Biochemist: The target is interleukin-36 receptor antagonist protein-like isoform X1, from Passeriformes.

Target sequence: MVPPEAEGFALCPAPALQTKVFQYRLWDVNQRSLYLRDGHLVAGHLQGANAALEEKVFWVPNRAFEPARLPVILGIQHGSRCLSAQSGPGGQPRLSLQDVDIRELPRAGDSAAAFTFFRSYRDGLWRFESAAHPGWFLCTSPRGHQPLALCRHRDVTSNLLDFYFQLC

Starting minibinder: GINFKFSENELDLIEHFAPFLKAMFTEEELIKIMKDPKQKEKVFDMMKTVGFSDELIEKLRKIAQ

Predicted starting complex, target first:
């Protein structure tokens, strides 16, 4: 049985792509920027000379996922290290950084789900939902200098799910 | 000609959405999508899902004619 065409776009087979990598700033609603500490992205206020520590966020689309969900892969350091939502203890997802080239991940198709996030927009702010772990979003703590993490939508009492995400 | 005015949030959406479309689809795919009324409507449905208002979508429909 061929599924109905009405739900998606008619796309060509996955071609060999020259992938443009976009460079953006990502910061939370408390104006916390991301910087690298001990192998983790941490959200905090970067004052003075420490502003140079800010990691720009690089992204590419992932054609293996429904275009209407705005699927992207997110990385730092020109896309040489990418954010991944991995299974953790008790099935709780954990965010990690992995040394993989952002340009190679769209070719992996469904196996890149751990690296894929769906962008959603509301009133100038963006949320990033894990494709591999539906209902889990990138989040920051309201406390300073805490790691970027994955949180459920309902955990709103202590976590910030909204980000500014702007071309730079 | 008629000039359309866009709010700050509308411009923000357009500035994120257009580069994403250009990265998601090849130029040839975009041409085929925009020529097919059924596929073209899916783009506008996508915009609604992303957060484009009905008013903004209607402005963009007129520009895309």
């Amino acid at each position: 049985m061929v599924p109905p065409e009405a739900e998606g776009f008619a796309l060509c087979p996955a071609p060999a792509l020259q992938t443009k990598v976009f460079q953006y700033r990502l910061w939370d609603v408390n104006q916390r920027s991301l910087y690298l500490r001990d192998g983790h992205l941490v959200a905090g206020h970067l004052q003075g000379a420490n502003a140079a520590l800010e990691e720009k966020v690089f992204w590419v689309p992932n054609r293996a996922f429904e275009p209407a969900r705005l699927p992207v892969i997110l990385g730092i350091q020109h896309g040489s290290r990418c954010l991944s939502a991995q299974s953790g203890p008790g099935g709780q997802p954990r965010l990690s950084l992995q040394d993989v080239d952002i340009r190679e991940l769209p070719r992996a198709g469904d196996s890149a789900a751990a690296f894929t996030f769906f962008r959603s927009y509301r009133d100038g702010l963006w949320r990033f939902e894990s494709a591999a772990h539906p209902g889990w979003f990138l989040c920051t703590s309201p406390r300073g200098h805490q790691p970027l993490a994955l949180c459920r939508h309902r955990d709103v009492t202590s976590n910030l799910l909204d980000f500014y995400f702007q071309l730079c | 000609g008629i000039n359309f005015k866009f709010s700050e949030n509308e411009l923000d959406l357009i500035e994120h959405f257009a580069p994403f479309l250009k990265a998601m689809f090849t130029e040839e795919e975009l041409i085929k999508i925009m020529k097919d009324p059924k596929q073209k409507e899916k783009v506008f449905d996508m915009m609604k899902t992303v957060g484009f208002s009905d008013e903004l979508i209607e402005k963009l429909r007129k520009i895309a004619q």

Every structure and every verdict on binding here comes from prediction, not measurement.

The first candidate is Q39R. In helix 3 of the binder, Gln39 hydrogen-bonds to the backbone of target Ala10. How does arginine fare?

Structural biologist: It is computed to be unfavorable. The complex is not modelled reliably, so the new contacts are unknown, but arginine may be too long to keep that bond.

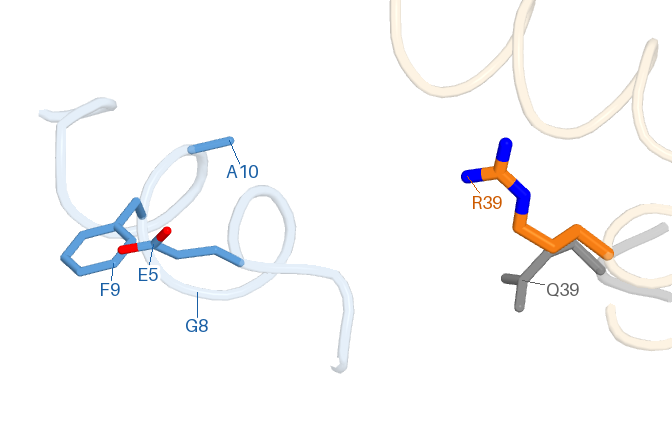
Q39R beside target Gly8, Phe9 and Ala10, with the old side chain gray, the new one orange and target residues blue. Here and below, any dashes link polar atoms that lie close in one sampled model; only those that persist from model to model count as bonds in the text.

Biochemist: Binder Met46, in the same helix, lies against target Phe9, Pro67 and Ala68. What about M46F?

Structural biologist: The predicted effect is strongly negative, and the binder's placement becomes uncertain. A rigid ring may not fit where flexible methionine does.

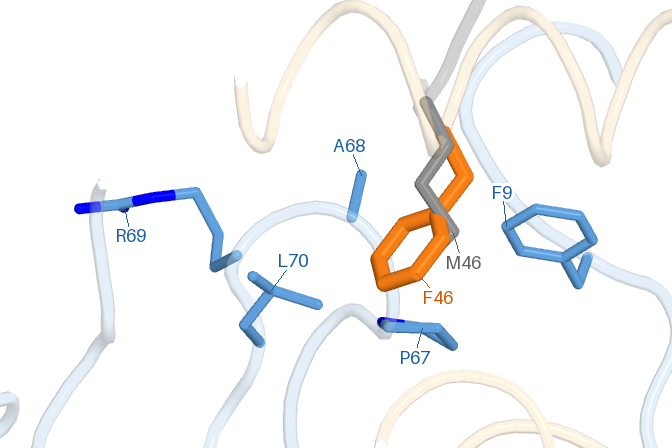
M46F, laid onto the earlier design's pose, near target Phe9, Pro67 and Ala68.

Biochemist: K42T replaces a helix 3 lysine that touches target Phe9 and hydrogen-bonds to the backbone of neighboring Gly8.

Structural biologist: That is expected to reduce affinity greatly. No dependable structure emerges, but threonine is probably too short for those contacts, and it is less suited to a helix.

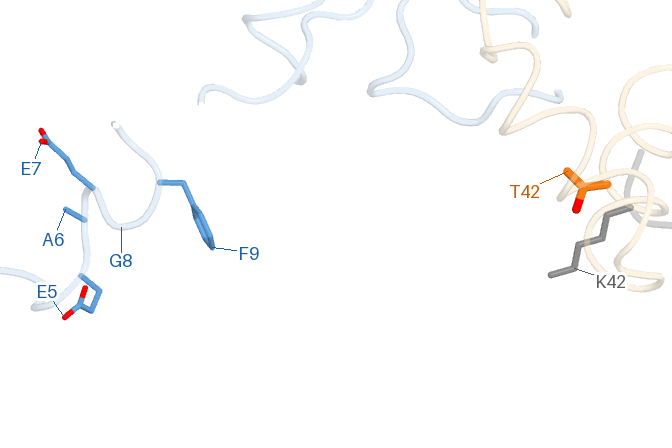
K42T with target Glu7, Gly8 and Phe9.

Biochemist: In helix 1, binder Phe20 sits among target Trp59, Pro61, Leu70, Pro71 and Val72. What does F20I do?

Structural biologist: Its predicted effect is negative. The arrangement is unresolved, though isoleucine plausibly covers less of this broad hydrophobic patch than a flat ring does.

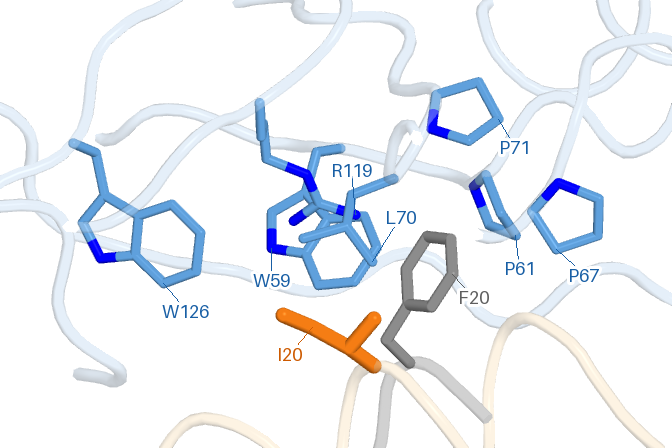
F20I among target Trp59, Pro61, Leu70 and Pro71.

Biochemist: And L13I, where the helix 1 leucine rests on target Tyr121?

Structural biologist: It is computed to be about neutral, so leucine stays. Isoleucine still meets Tyr121, and binder His16 now does too. However, His16 loses its hydrogen bond to the backbone of target Phe165, while binder Phe20 and Met24 lose touch with target Pro61 and Asn62, respectively. Either aliphatic side chain seems adequate against the tyrosine.

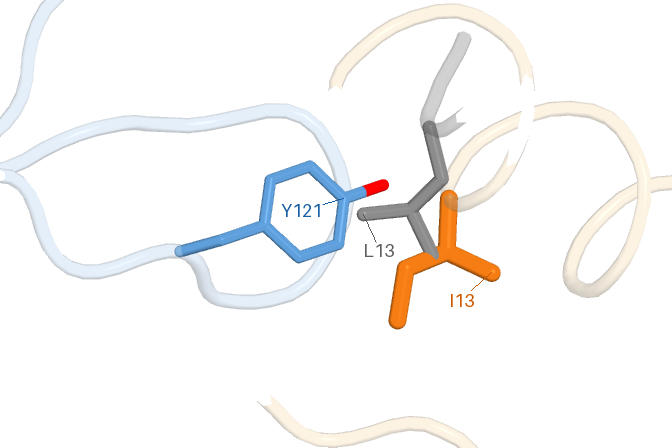
L13I next to target Tyr121.

Biochemist: Binder Phe25, in the loop after helix 1, contacts target Phe9, Leu11 and Pro67. How does F25M compare?

Structural biologist: It is computed to be highly unfavorable, with no trustworthy binding geometry. The ring may brace those nonpolar residues in a way that a flexible chain cannot.

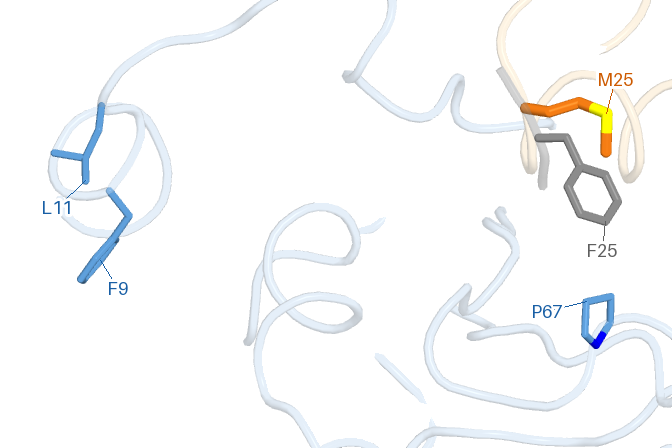
F25M with target Phe9, Leu11 and Pro67.

Biochemist: M46L changes the methionine lying against target Phe9, Pro67 and Ala68. What happens?

Structural biologist: Affinity is expected to fall, and the contacts cannot be assigned. Leucine is similarly hydrophobic, so its branched shape may be the difficulty.

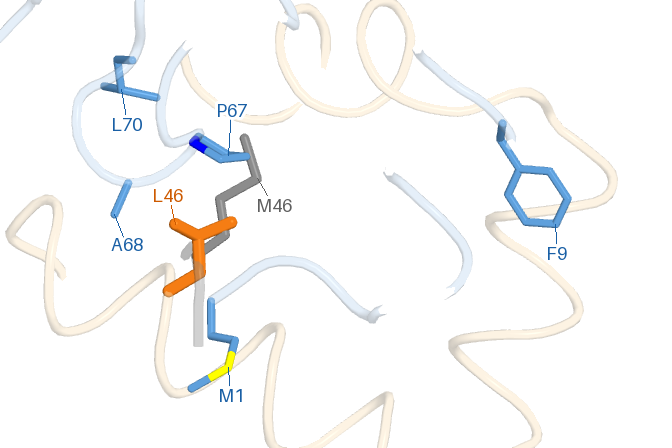
M46L near target Phe9, Pro67 and Ala68.

Biochemist: What about M46V, facing those same residues?

Structural biologist: The predicted effect is negative, again without a settled structure. In this design, the interface may depend on methionine's reach.

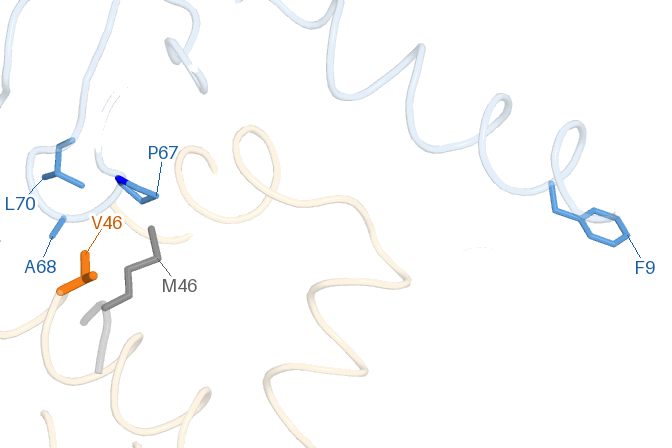
M46V near target Phe9, Pro67 and Ala68.

Biochemist: In helix 2, binder Glu29 forms a salt bridge with target Arg63. It also touches target Cys12 and hydrogen-bonds to its backbone. How does E29F fare?

Structural biologist: It is expected to reduce affinity. The model leaves the ring's position in doubt, but a phenylalanine side chain can supply neither polar interaction, which is the likely cost.

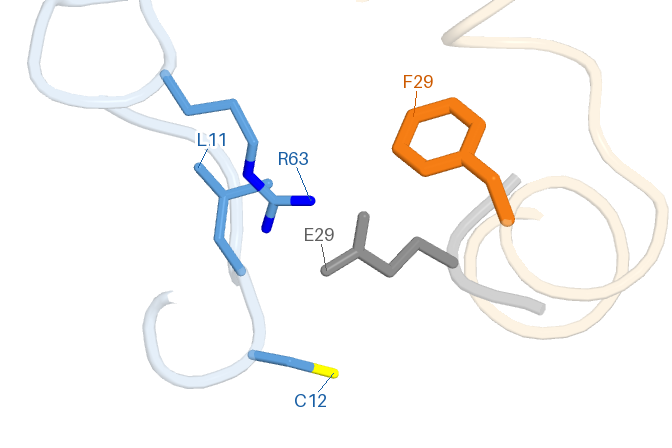
E29F, laid onto the earlier design's pose, beside target Leu11, Cys12 and Arg63.

Biochemist: F17L alters a helix 1 phenylalanine that leans on target Leu70.

Structural biologist: That is computed to be unfavorable, so the starting sequence remains the best design so far. With no reliable complex to inspect, I can only suggest that leucine leaves some space unfilled.

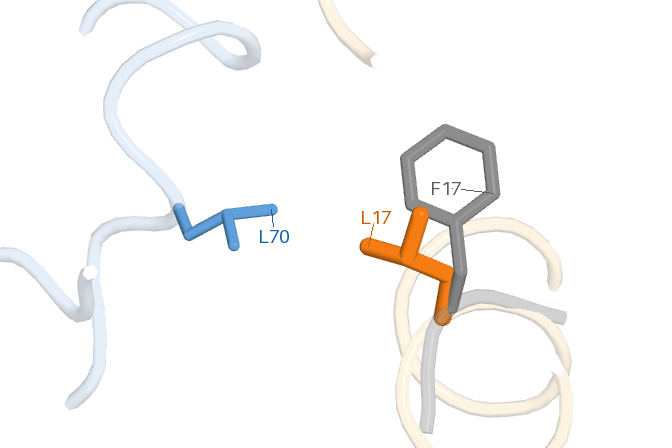
F17L beside target Leu70.

Biochemist: Binder Met24, at the end of helix 1, contacts target Pro61, Asn62, Arg63 and Pro67. What does M24Y do?

Structural biologist: The predicted effect is strongly positive, and this becomes the best design so far. Tyrosine keeps the contacts with Pro61, Arg63 and Pro67 and adds hydrogen bonds to the backbone of target Arg63 and Phe65. Binder His16 also gains packing against target Phe165, and binder Phe20 against target Pro67. Tyrosine probably suits this loop by offering a ring to the prolines and a hydroxyl to the exposed backbone.

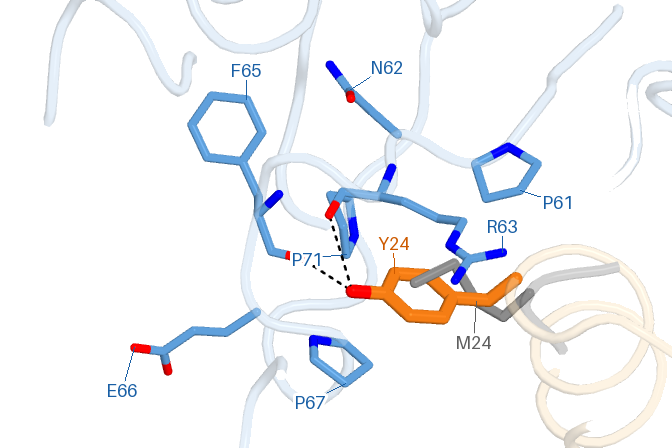
M24Y among target Pro61, Arg63, Phe65 and Pro67.

Biochemist: With M24Y carried forward, what about V50P? That helix 3 valine touches target Leu70.

Structural biologist: It is expected to reduce affinity sharply, and no clear binding mode emerges. Proline lacks the backbone amide hydrogen that a helix uses, so it may distort this segment.

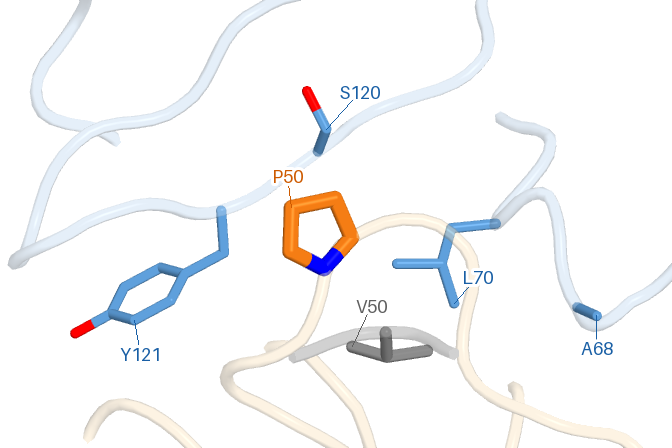
V50P near target Ala68, Leu70 and Tyr121.

Biochemist: Binder Val43, also in helix 3, meets target Phe9. And V43I?

Structural biologist: Predicted affinity is essentially unchanged, so valine stays. Isoleucine meets the same ring, and its extra carbon apparently adds little.

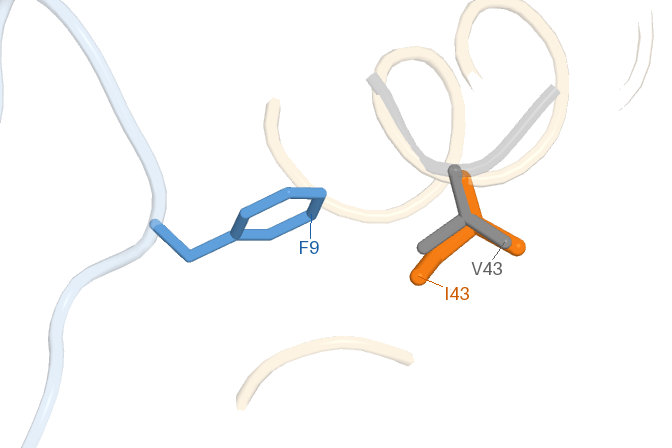
V43I beside target Phe9.

Biochemist: Binder Glu29 now touches target Leu11 as well as Cys12, keeping its hydrogen bond and its salt bridge to target Arg63. How does E29L compare?

Structural biologist: It is computed to be very unfavorable, with the binder's position undetermined. Both nonpolar replacements do worse here, which suggests that the carboxylate matters.

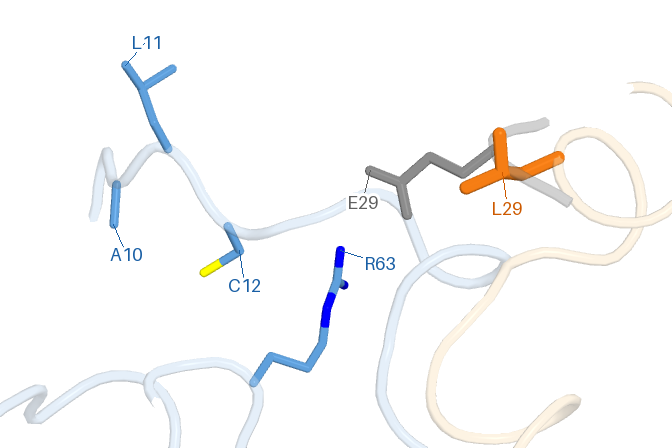
E29L with target Leu11, Cys12 and Arg63.

Biochemist: P19I replaces a helix 1 proline that rests against target Phe22.

Structural biologist: This mutation is expected to enhance affinity, and it joins M24Y in the best design so far. Isoleucine reaches target Trp59 as well as Phe22, and binder Leu13 picks up target Trp126. Fuller coverage of the aromatic surface is a likely reason, and removing proline may also steady the helix.

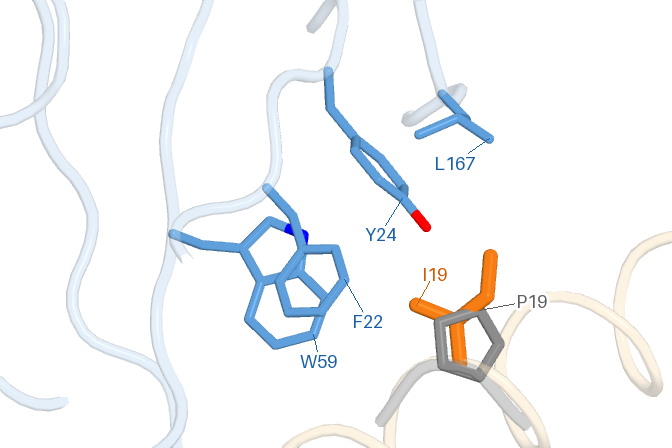
P19I beside target Phe22 and Trp59.

Biochemist: In helix 1, binder His16 contacts the target's Tyr24, Trp126 and Phe165, and hydrogen-bonds to the Phe165 backbone. What does H16Q do?

Structural biologist: The predicted effect is roughly neutral, and histidine is retained. Glutamine keeps that bond and the contacts with target Tyr24 and Trp126, but trades packing against Phe165 for a hydrogen bond to target Arg119. Binder Asn9 also meets target Gly124. The gains and the loss may cancel.

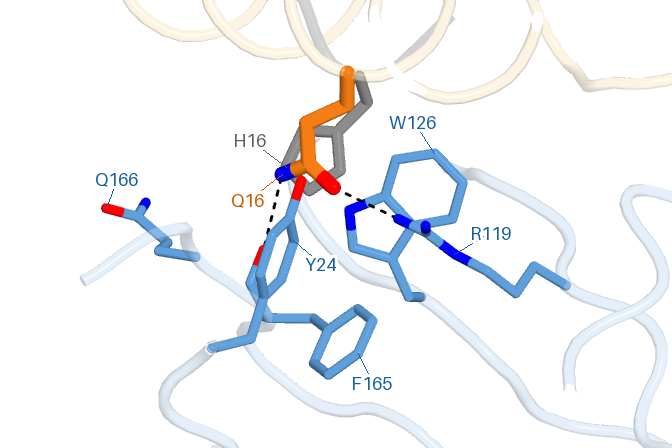
H16Q among target Tyr24, Arg119, Trp126 and Phe165.

Biochemist: What about M46V with M24Y and P19I in place? The methionine still lies against target Phe9, Pro67 and Ala68.

Structural biologist: Here it is computed to make little difference, and methionine stays. Valine holds Phe9 and Ala68 but not Pro67. Binder Val50 gains contact with Ala68, while binder Tyr24 loses its hydrogen bond to the backbone of target Arg63. The contacts do not explain why valine is tolerated now, though a better anchored helix 1 may compensate.

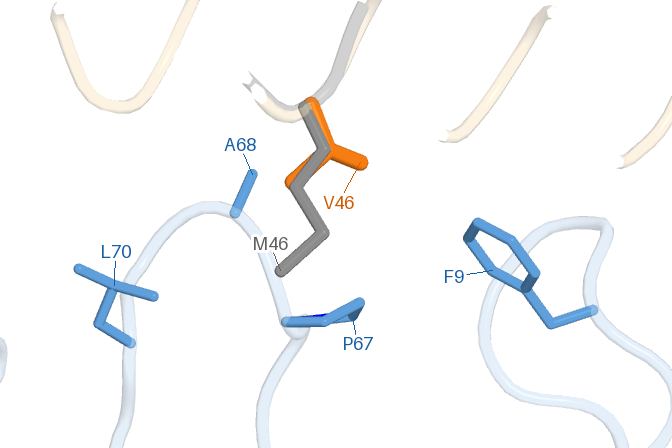
M46V with target Phe9, Pro67, Ala68 and Leu70.

Biochemist: Which design is best overall?

Structural biologist: M24Y+P19I. Its interface is modelled with confidence, and it is expected to enhance affinity greatly over the start.

Final sequence: GINFKFSENELDLIEHFAIFLKAYFTEEELIKIMKDPKQKEKVFDMMKTVGFSDELIEKLRKIAQ

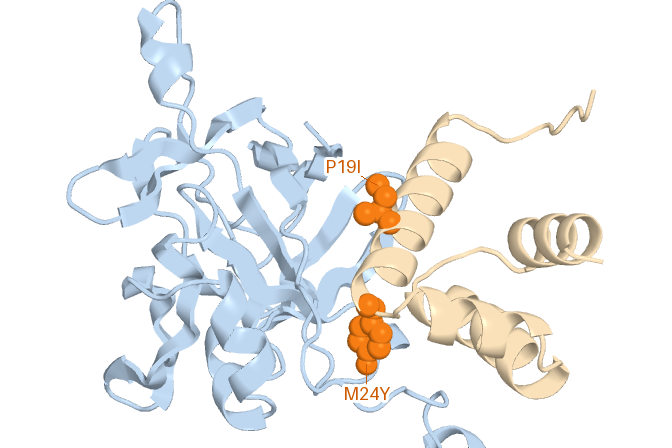
The final complex, with the target pale blue, the binder pale orange and the M24Y+P19I side chains as orange spheres.

Biochemist: So what does this target want from a binder?

Structural biologist: The predictions favor hydrophobic packing combined with hydrogen bonds to the target's backbone. On binder helix 1, they favor tyrosine at 24 for the target stretch from Pro61 to Pro67, isoleucine at 19 for target Phe22 and Trp59, and phenylalanines at 17 and 20 for the patch around target Leu70. Position 13 accepts leucine or isoleucine, and 16 accepts histidine or glutamine, both able to bond to the backbone of target Phe165.

Around target Phe9, they favor binder Phe25, valine or isoleucine at 43, and methionine at 46, where valine is tolerated only in the improved design. The preferred polar anchors are binder Glu29, paired with target Arg63, and binder Gln39 and Lys42, which reach the backbone of the target's N-terminal loop.

The predictions argue against replacing the rings at 17, 20 and 25 with smaller side chains, making 29 nonpolar, or placing arginine at 39, threonine at 42, phenylalanine or leucine at 46, or proline at 50.